Biochemist: The target is a DUF7673 domain-containing protein from Paraburkholderia, possibly just one domain of it, and the binder is a nanobody.

Target: MSTHDPFAAFMNKVLRGYPHNQSLIDEGRVALRRLYEFALGDTGESCVIAMVLLGLYDATRFPLPVQELRMLDRTLIDDVLRVLRMDLLAGSANIHHYFWGGEKIFEHLAKFWDFGE

Starting design: QVKLEESGGGSVQAGGSLRLSCAASGHLPNVVNMGWFRQVPGKEREGVARISWKSGVTWYADSVRDRFTISQDNAKNTVYLQMNSLKLEDTAIYYCTLSKLRRSGGIEVTKVWGQGTQVTVSS

Predicted structure:
Amino acid sequence: MSTHDPFAAFMNKVLRGYPHNQSLIDEGRVALRRLYEFALGDTGESCVIAMVLLGLYDATRFPLPVQELRMLDRTLIDDVLRVLRMDLLAGSANIHHYFWGGEKIFEHLAKFWDFGE
Amino acid sequence: QVKLEESGGGSVQAGGSLRLSCAASGHLPNVVNMGWFRQVPGKEREGVARISWKSGVTWYADSVRDRFTISQDNAKNTVYLQMNSLKLEDTAIYYCTLSKLRRSGGIEVTKVWGQGTQVTVSS
Repeated sequence: MSTHDPFAAFMNKVLRGYPHNQSLIDEGRVALRRLYEFALGDTGESCVIAMVLLGLYDATRFPLPVQELRMLDRTLIDDVLRVLRMDLLAGSANIHHYFWGGEKIFEHLAKFWDFGE
Repeated sequence: QVKLEESGGGSVQAGGSLRLSCAASGHLPNVVNMGWFRQVPGKEREGVARISWKSGVTWYADSVRDRFTISQDNAKNTVYLQMNSLKLEDTAIYYCTLSKLRRSGGIEVTKVWGQGTQVTVSS
């Protein structure tokens, strides 16, 4: 099984490749932790953030209606963009690998909202 | 058309325990969780604990983690909050809540509130 990710390699070339990836990962990991804690809330915005995170984790089970992002306030949007930059531009791992115990953390979030049933 | 009936509040000395109950009745489709908020006069309401309707997954505010336990009796549509090792700062009005999720025409989470029950912790 290949470990090569040609999309990640392509995006690295587009963004000058190497020097910015660690900054994207560092900012993205902090934003991801903030968003995860917010997703354990009880508001419509919390639900949308949960859908974003789960969509990055497993798009087949958890499709993301992109227009729902319009309801998010600016602080939340900024963090979503940081996570997307990490996920799409740094290209080194699936989103759940940025957490210790990763898959369990995302499956917990899905159960928290009763998603995927 | 959802009605929440809280009970179990009252006064207790610091270090003591109380158990709150909240029974839900009425039209209950689309419920995603039940839980508790609290409000100290002059401050905003804050979430205390929540339990997911189907899965039973729990969430707790950091200030009550390891002291409070939320549980549910699905047969009676009732949730309980066991409050142990109570502190003076736990004094507040406690509100049972129930949240519904609708995805028709966008995401909408709406919350139903109980009338509130006073919990007073004294030294």

How does the nanobody sit?

Structural biologist: Every structure and binding effect here is computed, not measured. Numbering is sequential along each chain, with no antibody scheme. In CDR2, W59 and V57 rest against the target's helical F112, while S52, K54 and S55 hydrogen-bond along the target stretch from K111 to D114. The binder's R50 and its own K111 form salt bridges with D42, in a target loop. From CDR3, I107 lies against the target's C47, V48 and M51.

Biochemist: Take W53→Y and W59→I in CDR2, with L101→R in CDR3. W53 grazes the target's D114, W59 contacts its L40 and F112, and L101 its C47. Is predicted binding lower or higher?

Structural biologist: Higher, so this design becomes the incumbent. Y53 has no steady contact, and I59 keeps the tryptophan's partners. R101 hydrogen-bonds to the target's W113 backbone and lies against F115. Arginine's long chain and polar tip may suit that spot, though the substitutions share the credit.

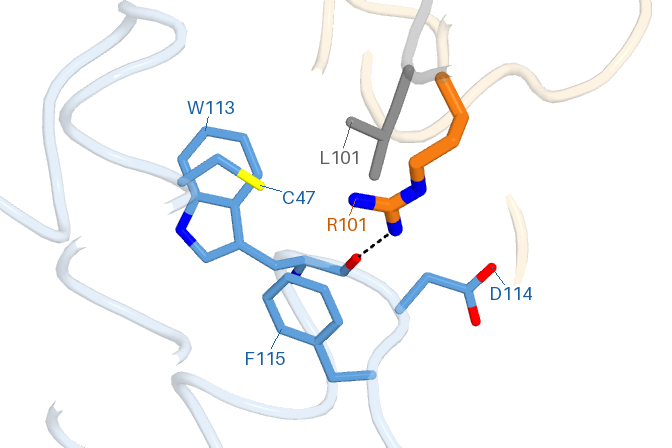
L101→R, with the old side chain gray, the new one orange, and the target's C47, W113, D114 and F115 blue. These views use one predicted model apiece and draw its polar contacts as dashes; a bond that most other predictions lack is treated as absent in the text.

Biochemist: Consider N33→V in CDR1, with I51→W and T58→S in CDR2. N33 now contacts the target's F112, I51 skims it, and T58's backbone bonds to the target's H108. What is the expected outcome against the incumbent?

Structural biologist: Likely much impaired, with no reliable pose to inspect. Tryptophan may be too bulky at a position that hardly faces the target, but that is a guess.

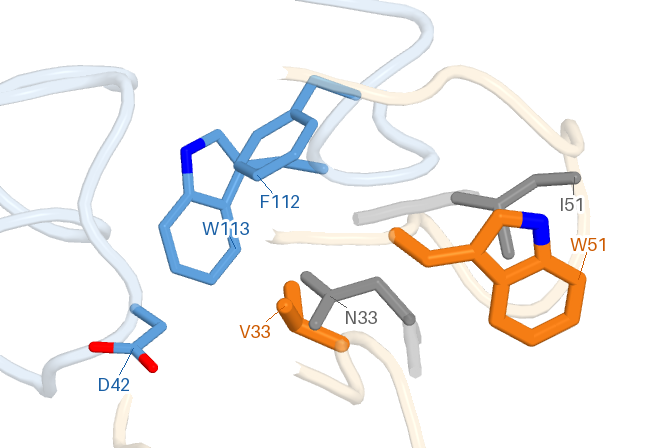
N33→V and I51→W beside the target's D42, F112 and W113.

Biochemist: What do N33→Q and I107→Y do to the interaction? N33 meets the target's F112, and I107 its C47, V48, M51, P65 and F115.

Structural biologist: They are predicted to loosen it. Q33 leaves F112 for the target's D42 and G41 backbone, while Y107 trades F115 for E68. The binder's R50 also loses F112, so thinner coverage of that ring may be the cost.

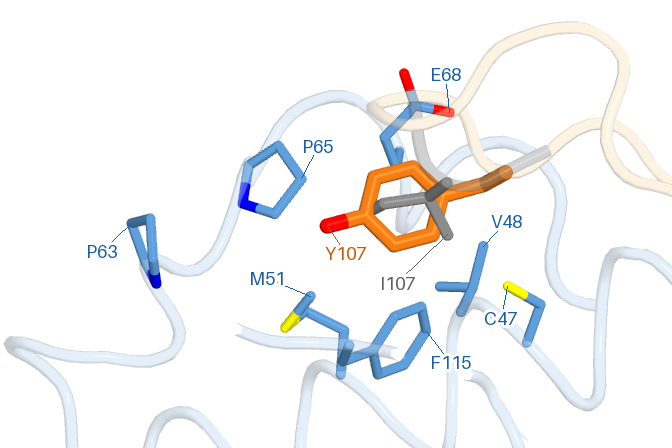
I107→Y among the target's C47, V48, M51, P65, E68 and F115.

Biochemist: Now N33→R with S99→L. N33 is still against the target's F112, and S99, in CDR3, has no lasting contact. Is computed binding lower or higher?

Structural biologist: Higher, and both are carried forward. R33 forms a salt bridge with the target's D42, bonds to the F112 backbone and lies along F112 and W113. L99 adds contact with D42 and W113. Arginine plausibly serves the acid and the aromatic rings at once, while leucine fills space that serine left open.

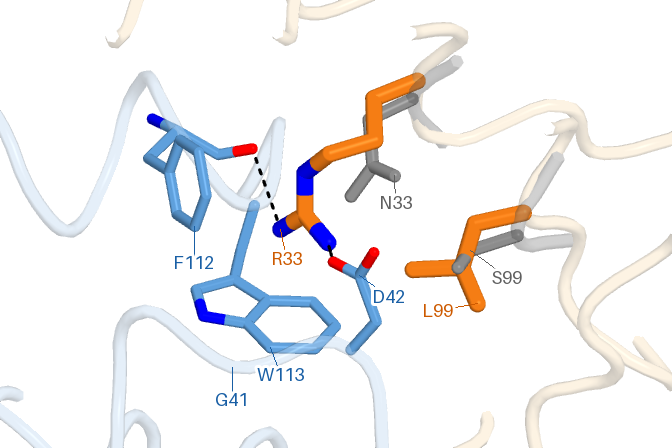
N33→R and S99→L with the target's G41, D42, F112 and W113.

Biochemist: What is expected of I59→Q, L99→Y and I107→V? On the target, I59 touches L40, H108 and F112; L99 touches D42 and W113; and I107 touches C47, V48, M51 and E68.

Structural biologist: Binding is likely far weaker than the incumbent's, and the placement is uncertain. Putting an amide on a greasy patch, enlarging residue 99 and shortening residue 107 could each spoil the fit.

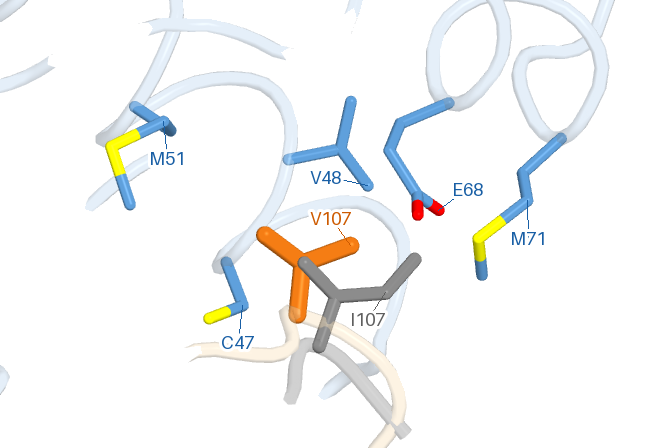
I107→V near the target's C47, V48, M51, E68 and M71.

Biochemist: V32, in CDR1, contacts the target's W113, I59 covers its L40 and F112, and V109, in CDR3, meets its T43. What do V32→Y, I59→K and V109→I do?

Structural biologist: They loosen the predicted interaction sharply, leaving no trustworthy pose. Lysine would bring a charge to the same nonpolar patch that glutamine faced, although the two enlarged side chains could also be responsible.

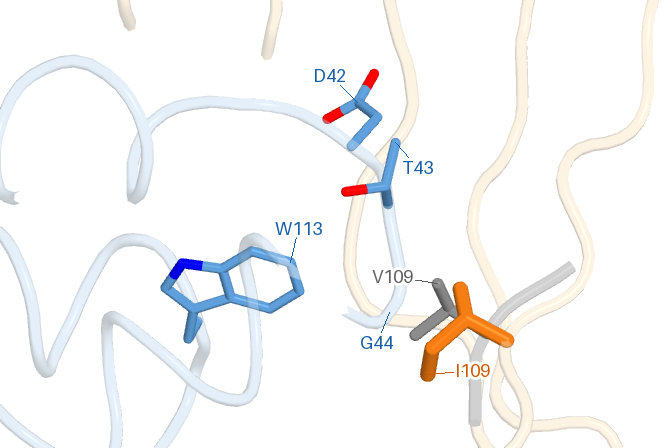
V109→I, laid onto the incumbent's pose, with the target's D42, T43, G44 and W113.

Biochemist: In CDR2, S52 bonds to the target's backbone at K111 and F112, and V57 leans on the target's H108 and K111. Is modelled binding lower or higher after S52→P and V57→T?

Structural biologist: Lower. P52 has no stable contact, and T57 only brushes H108. The binder's S55 also loses the target's K111, and a new salt bridge from K54 to the target's D114 does not compensate. Proline cannot donate a hydrogen bond and may distort this turn.

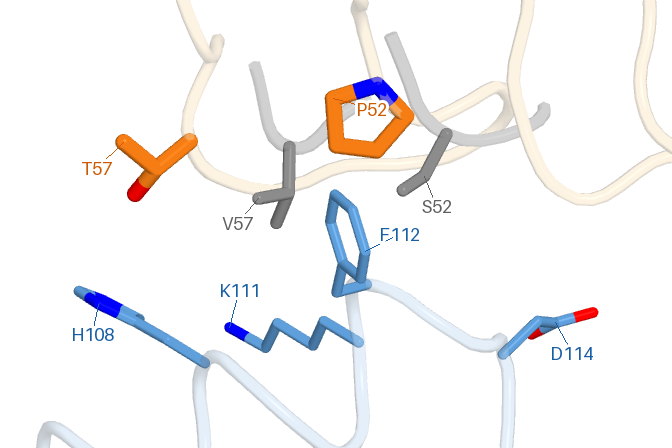
S52→P and V57→T facing the target's H108, K111, F112 and D114.

Biochemist: Consider V31→P, S52→M and I107→G. V31, in CDR1, just reaches the target's D114, S52 has those backbone bonds, and I107 covers the target patch around V48. What is the expected outcome?

Structural biologist: Likely severely impaired, with no dependable pose. Glycine removes the side chain that covered that patch, and methionine may not fit where serine sat close to the target's backbone.

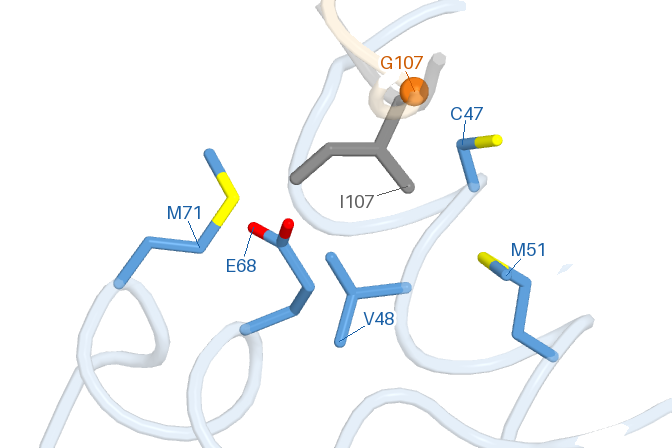
I107→G, laid onto the incumbent's pose, with the target's C47, V48, M51, E68 and M71.

Biochemist: What about Y53→A with I107→W? Y53 only grazes the target's D114, and I107 is on that same patch.

Structural biologist: The interaction is predicted to loosen greatly, and the binder finds no convincing position. Since Y53 makes so little contact, I suspect tryptophan's bulk, though the tyrosine might support its own loop.

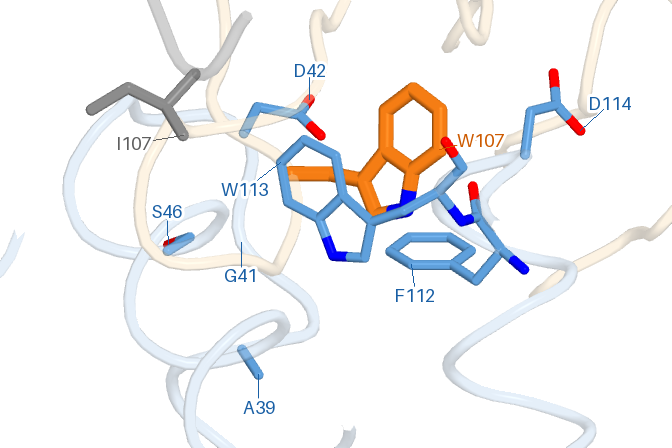
I107→W, laid onto the incumbent's pose, with target residues including D42, S46, F112 and W113.

Biochemist: Take V32→I and S55→A. V32 contacts the target's W113. S55 touches the target's K111, bonds to its backbone, and uses its own backbone to bond to D114. Is predicted binding lower or higher?

Structural biologist: Higher, making this the incumbent. I32 stays on W113, and A55 stays against the target's K111 without those bonds. The binder's R50 and V57 gain contact with F112, and T58 regains its bond to H108, while S52 and K54 each lose a hydrogen bond. Closer nonpolar packing may outweigh the polar losses, but neither substitution is isolated.

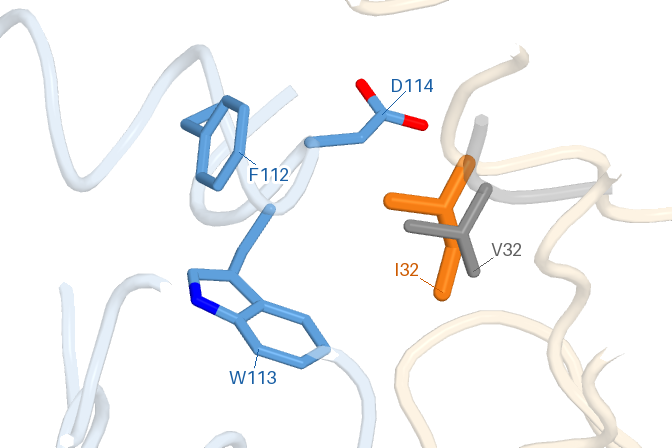
V32→I beside the target's F112, W113 and D114.

Biochemist: What is expected of R50→N, A55→M and V109→S? R50 pairs with the target's D42, bonds to its L40 backbone and touches its F112. A55 meets the target's K111, and V109 its T43.

Structural biologist: Binding is likely far poorer, and the pose is unresolved. Asparagine has neither arginine's charge nor its reach, which makes the loss of the D42 salt bridge a plausible cause.

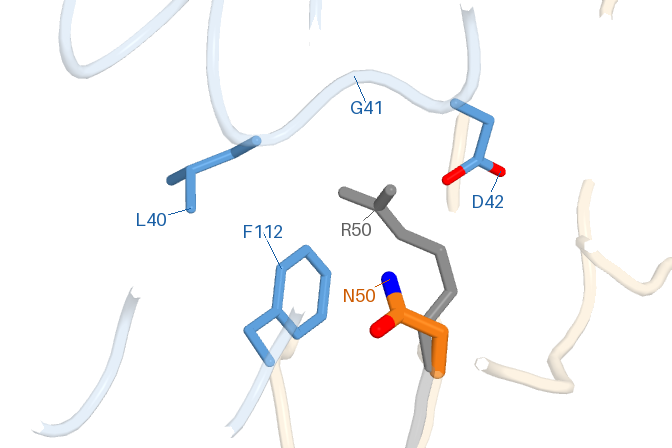
R50→N, laid onto the incumbent's pose, with the target's L40, G41, D42 and F112.

Biochemist: I32 rests on the target's W113. R33 pairs with its D42, bonds to its G41 and F112 backbones, and lies along both aromatic rings. What do I32→V and R33→L do?

Structural biologist: They markedly loosen the computed interaction, and no credible pose emerges. Valine served at position 32 in earlier incumbents, so suspicion falls on leucine, which cannot make arginine's polar bonds.

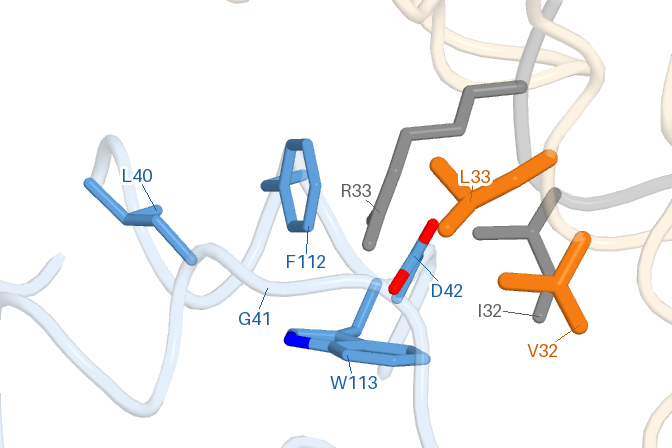
R33→L and I32→V near the target's G41, D42, F112 and W113.

Biochemist: With I32 against the target's W113 and S52 against its F112, is predicted binding lower or higher after I32→M and S52→K?

Structural biologist: Much lower, without a pose I can interpret. Lysine may crowd the tight spot at 52, near the target's positively charged K111, but methionine's part is unknown.

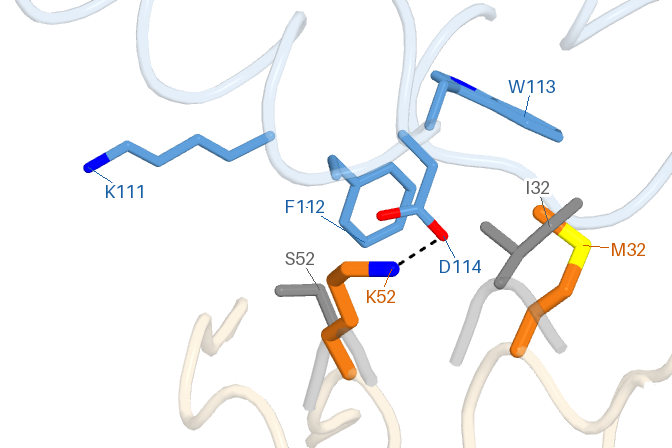
S52→K and I32→M with the target's K111, F112, W113 and D114.

Biochemist: Consider R33→M, K54→H and V57→F. R33 links the target's D42 to its aromatic pair, K54 touches its D114, and V57 its H108, K111 and F112. What is the expected outcome?

Structural biologist: Likely heavily impaired. M33 still touches D42, F112 and W113, but the salt bridge and backbone bonds are gone. H54 scarcely reaches D114. F57 keeps valine's partners, though nearby A55 and T58 lose contacts. This suggests that nonpolar contact alone cannot replace R33, although the other substitutions may contribute.

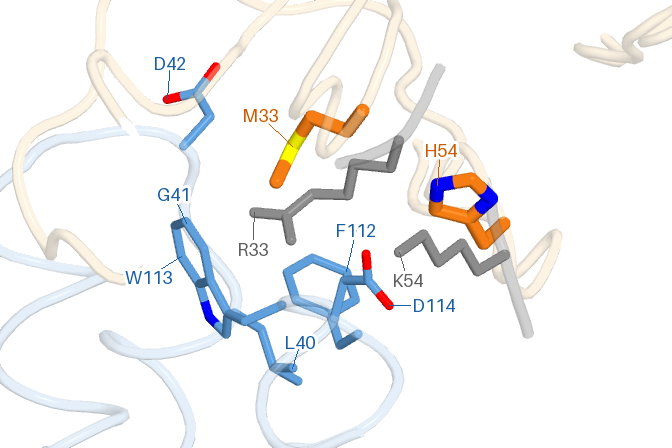
R33→M and K54→H near the target's G41, D42, F112, W113 and D114.

Biochemist: What do R33→K, S52→D and V57→I do? All of the old residues touch the target's F112, and R33 also holds its D42.

Structural biologist: They are predicted to loosen the interaction drastically, with no secure pose. Lysine keeps the charge but lacks arginine's flat, multiply bonding head, and aspartate may be repelled by the target's backbone carbonyls. Either could matter.

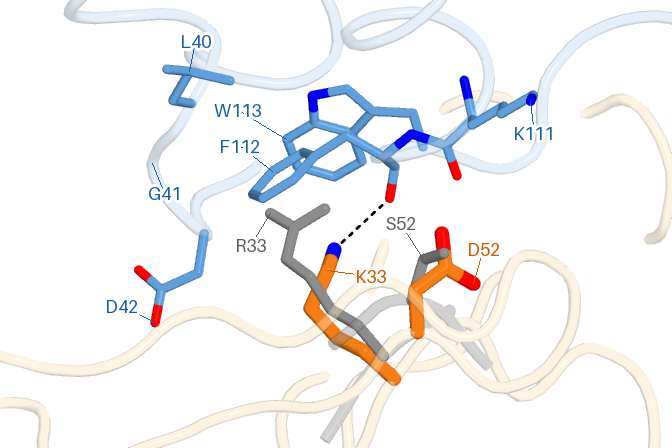
R33→K and S52→D with the target's G41, D42, K111, F112 and W113.

Biochemist: Take I32→V, I59→L and, in the binder's CDR3, K111→R. I32 meets the target's W113, I59 its L40, H108 and F112, and the lysine pairs with its D42. Is modelled binding lower or higher?

Structural biologist: Lower. V32 keeps W113 and R111 keeps the salt bridge, but L59 loses H108 and the binder's R50 loses F112. Even conservative substitutions seem able to disturb the fit around that ring.

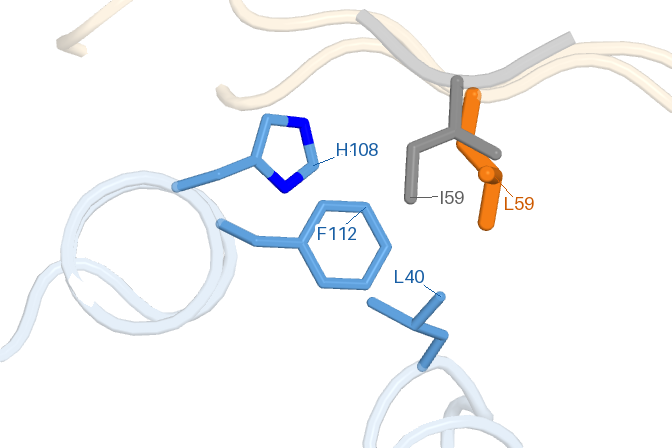
I59→L against the target's L40, H108 and F112.

Biochemist: Which design comes out best, and what does this target want?

Structural biologist: The best carries V32→I, N33→R, W53→Y, S55→A, W59→I, S99→L and L101→R. It has a confidently modelled interface and is predicted to bind far better than the starting design.

Final design: QVKLEESGGGSVQAGGSLRLSCAASGHLPNVIRMGWFRQVPGKEREGVARISYKAGVTIYADSVRDRFTISQDNAKNTVYLQMNSLKLEDTAIYYCTLLKRRRSGGIEVTKVWGQGTQVTVSS

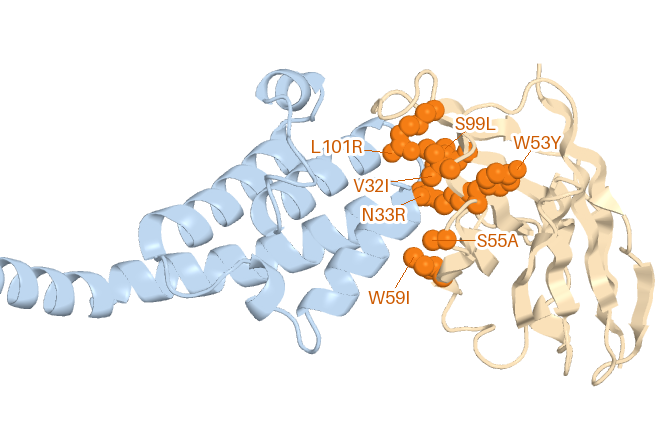
The whole final complex, target pale blue and binder pale orange, with side chains that differ from the start as orange spheres.

Structural biologist: The predictions favor positive charge around the target's D42, supplied by the binder's R33, R50 and K111. Arginine appears especially suited to 33 and 50, where it also reaches the target's backbone and F112. They favor medium-sized aliphatic side chains on the nonpolar surfaces: I32 and L99 on the target's W113, V57 and I59 around its F112, and I107 on its C47 and V48. Small residues suit binder positions 52 and 55, and R101 adds a bond to the target's W113 backbone.

They argue against giving up R33 or R50, putting proline, bulk or charge at 52, making 59 polar, or resizing 107. Because the substitutions come in groups, these preferences remain inferences.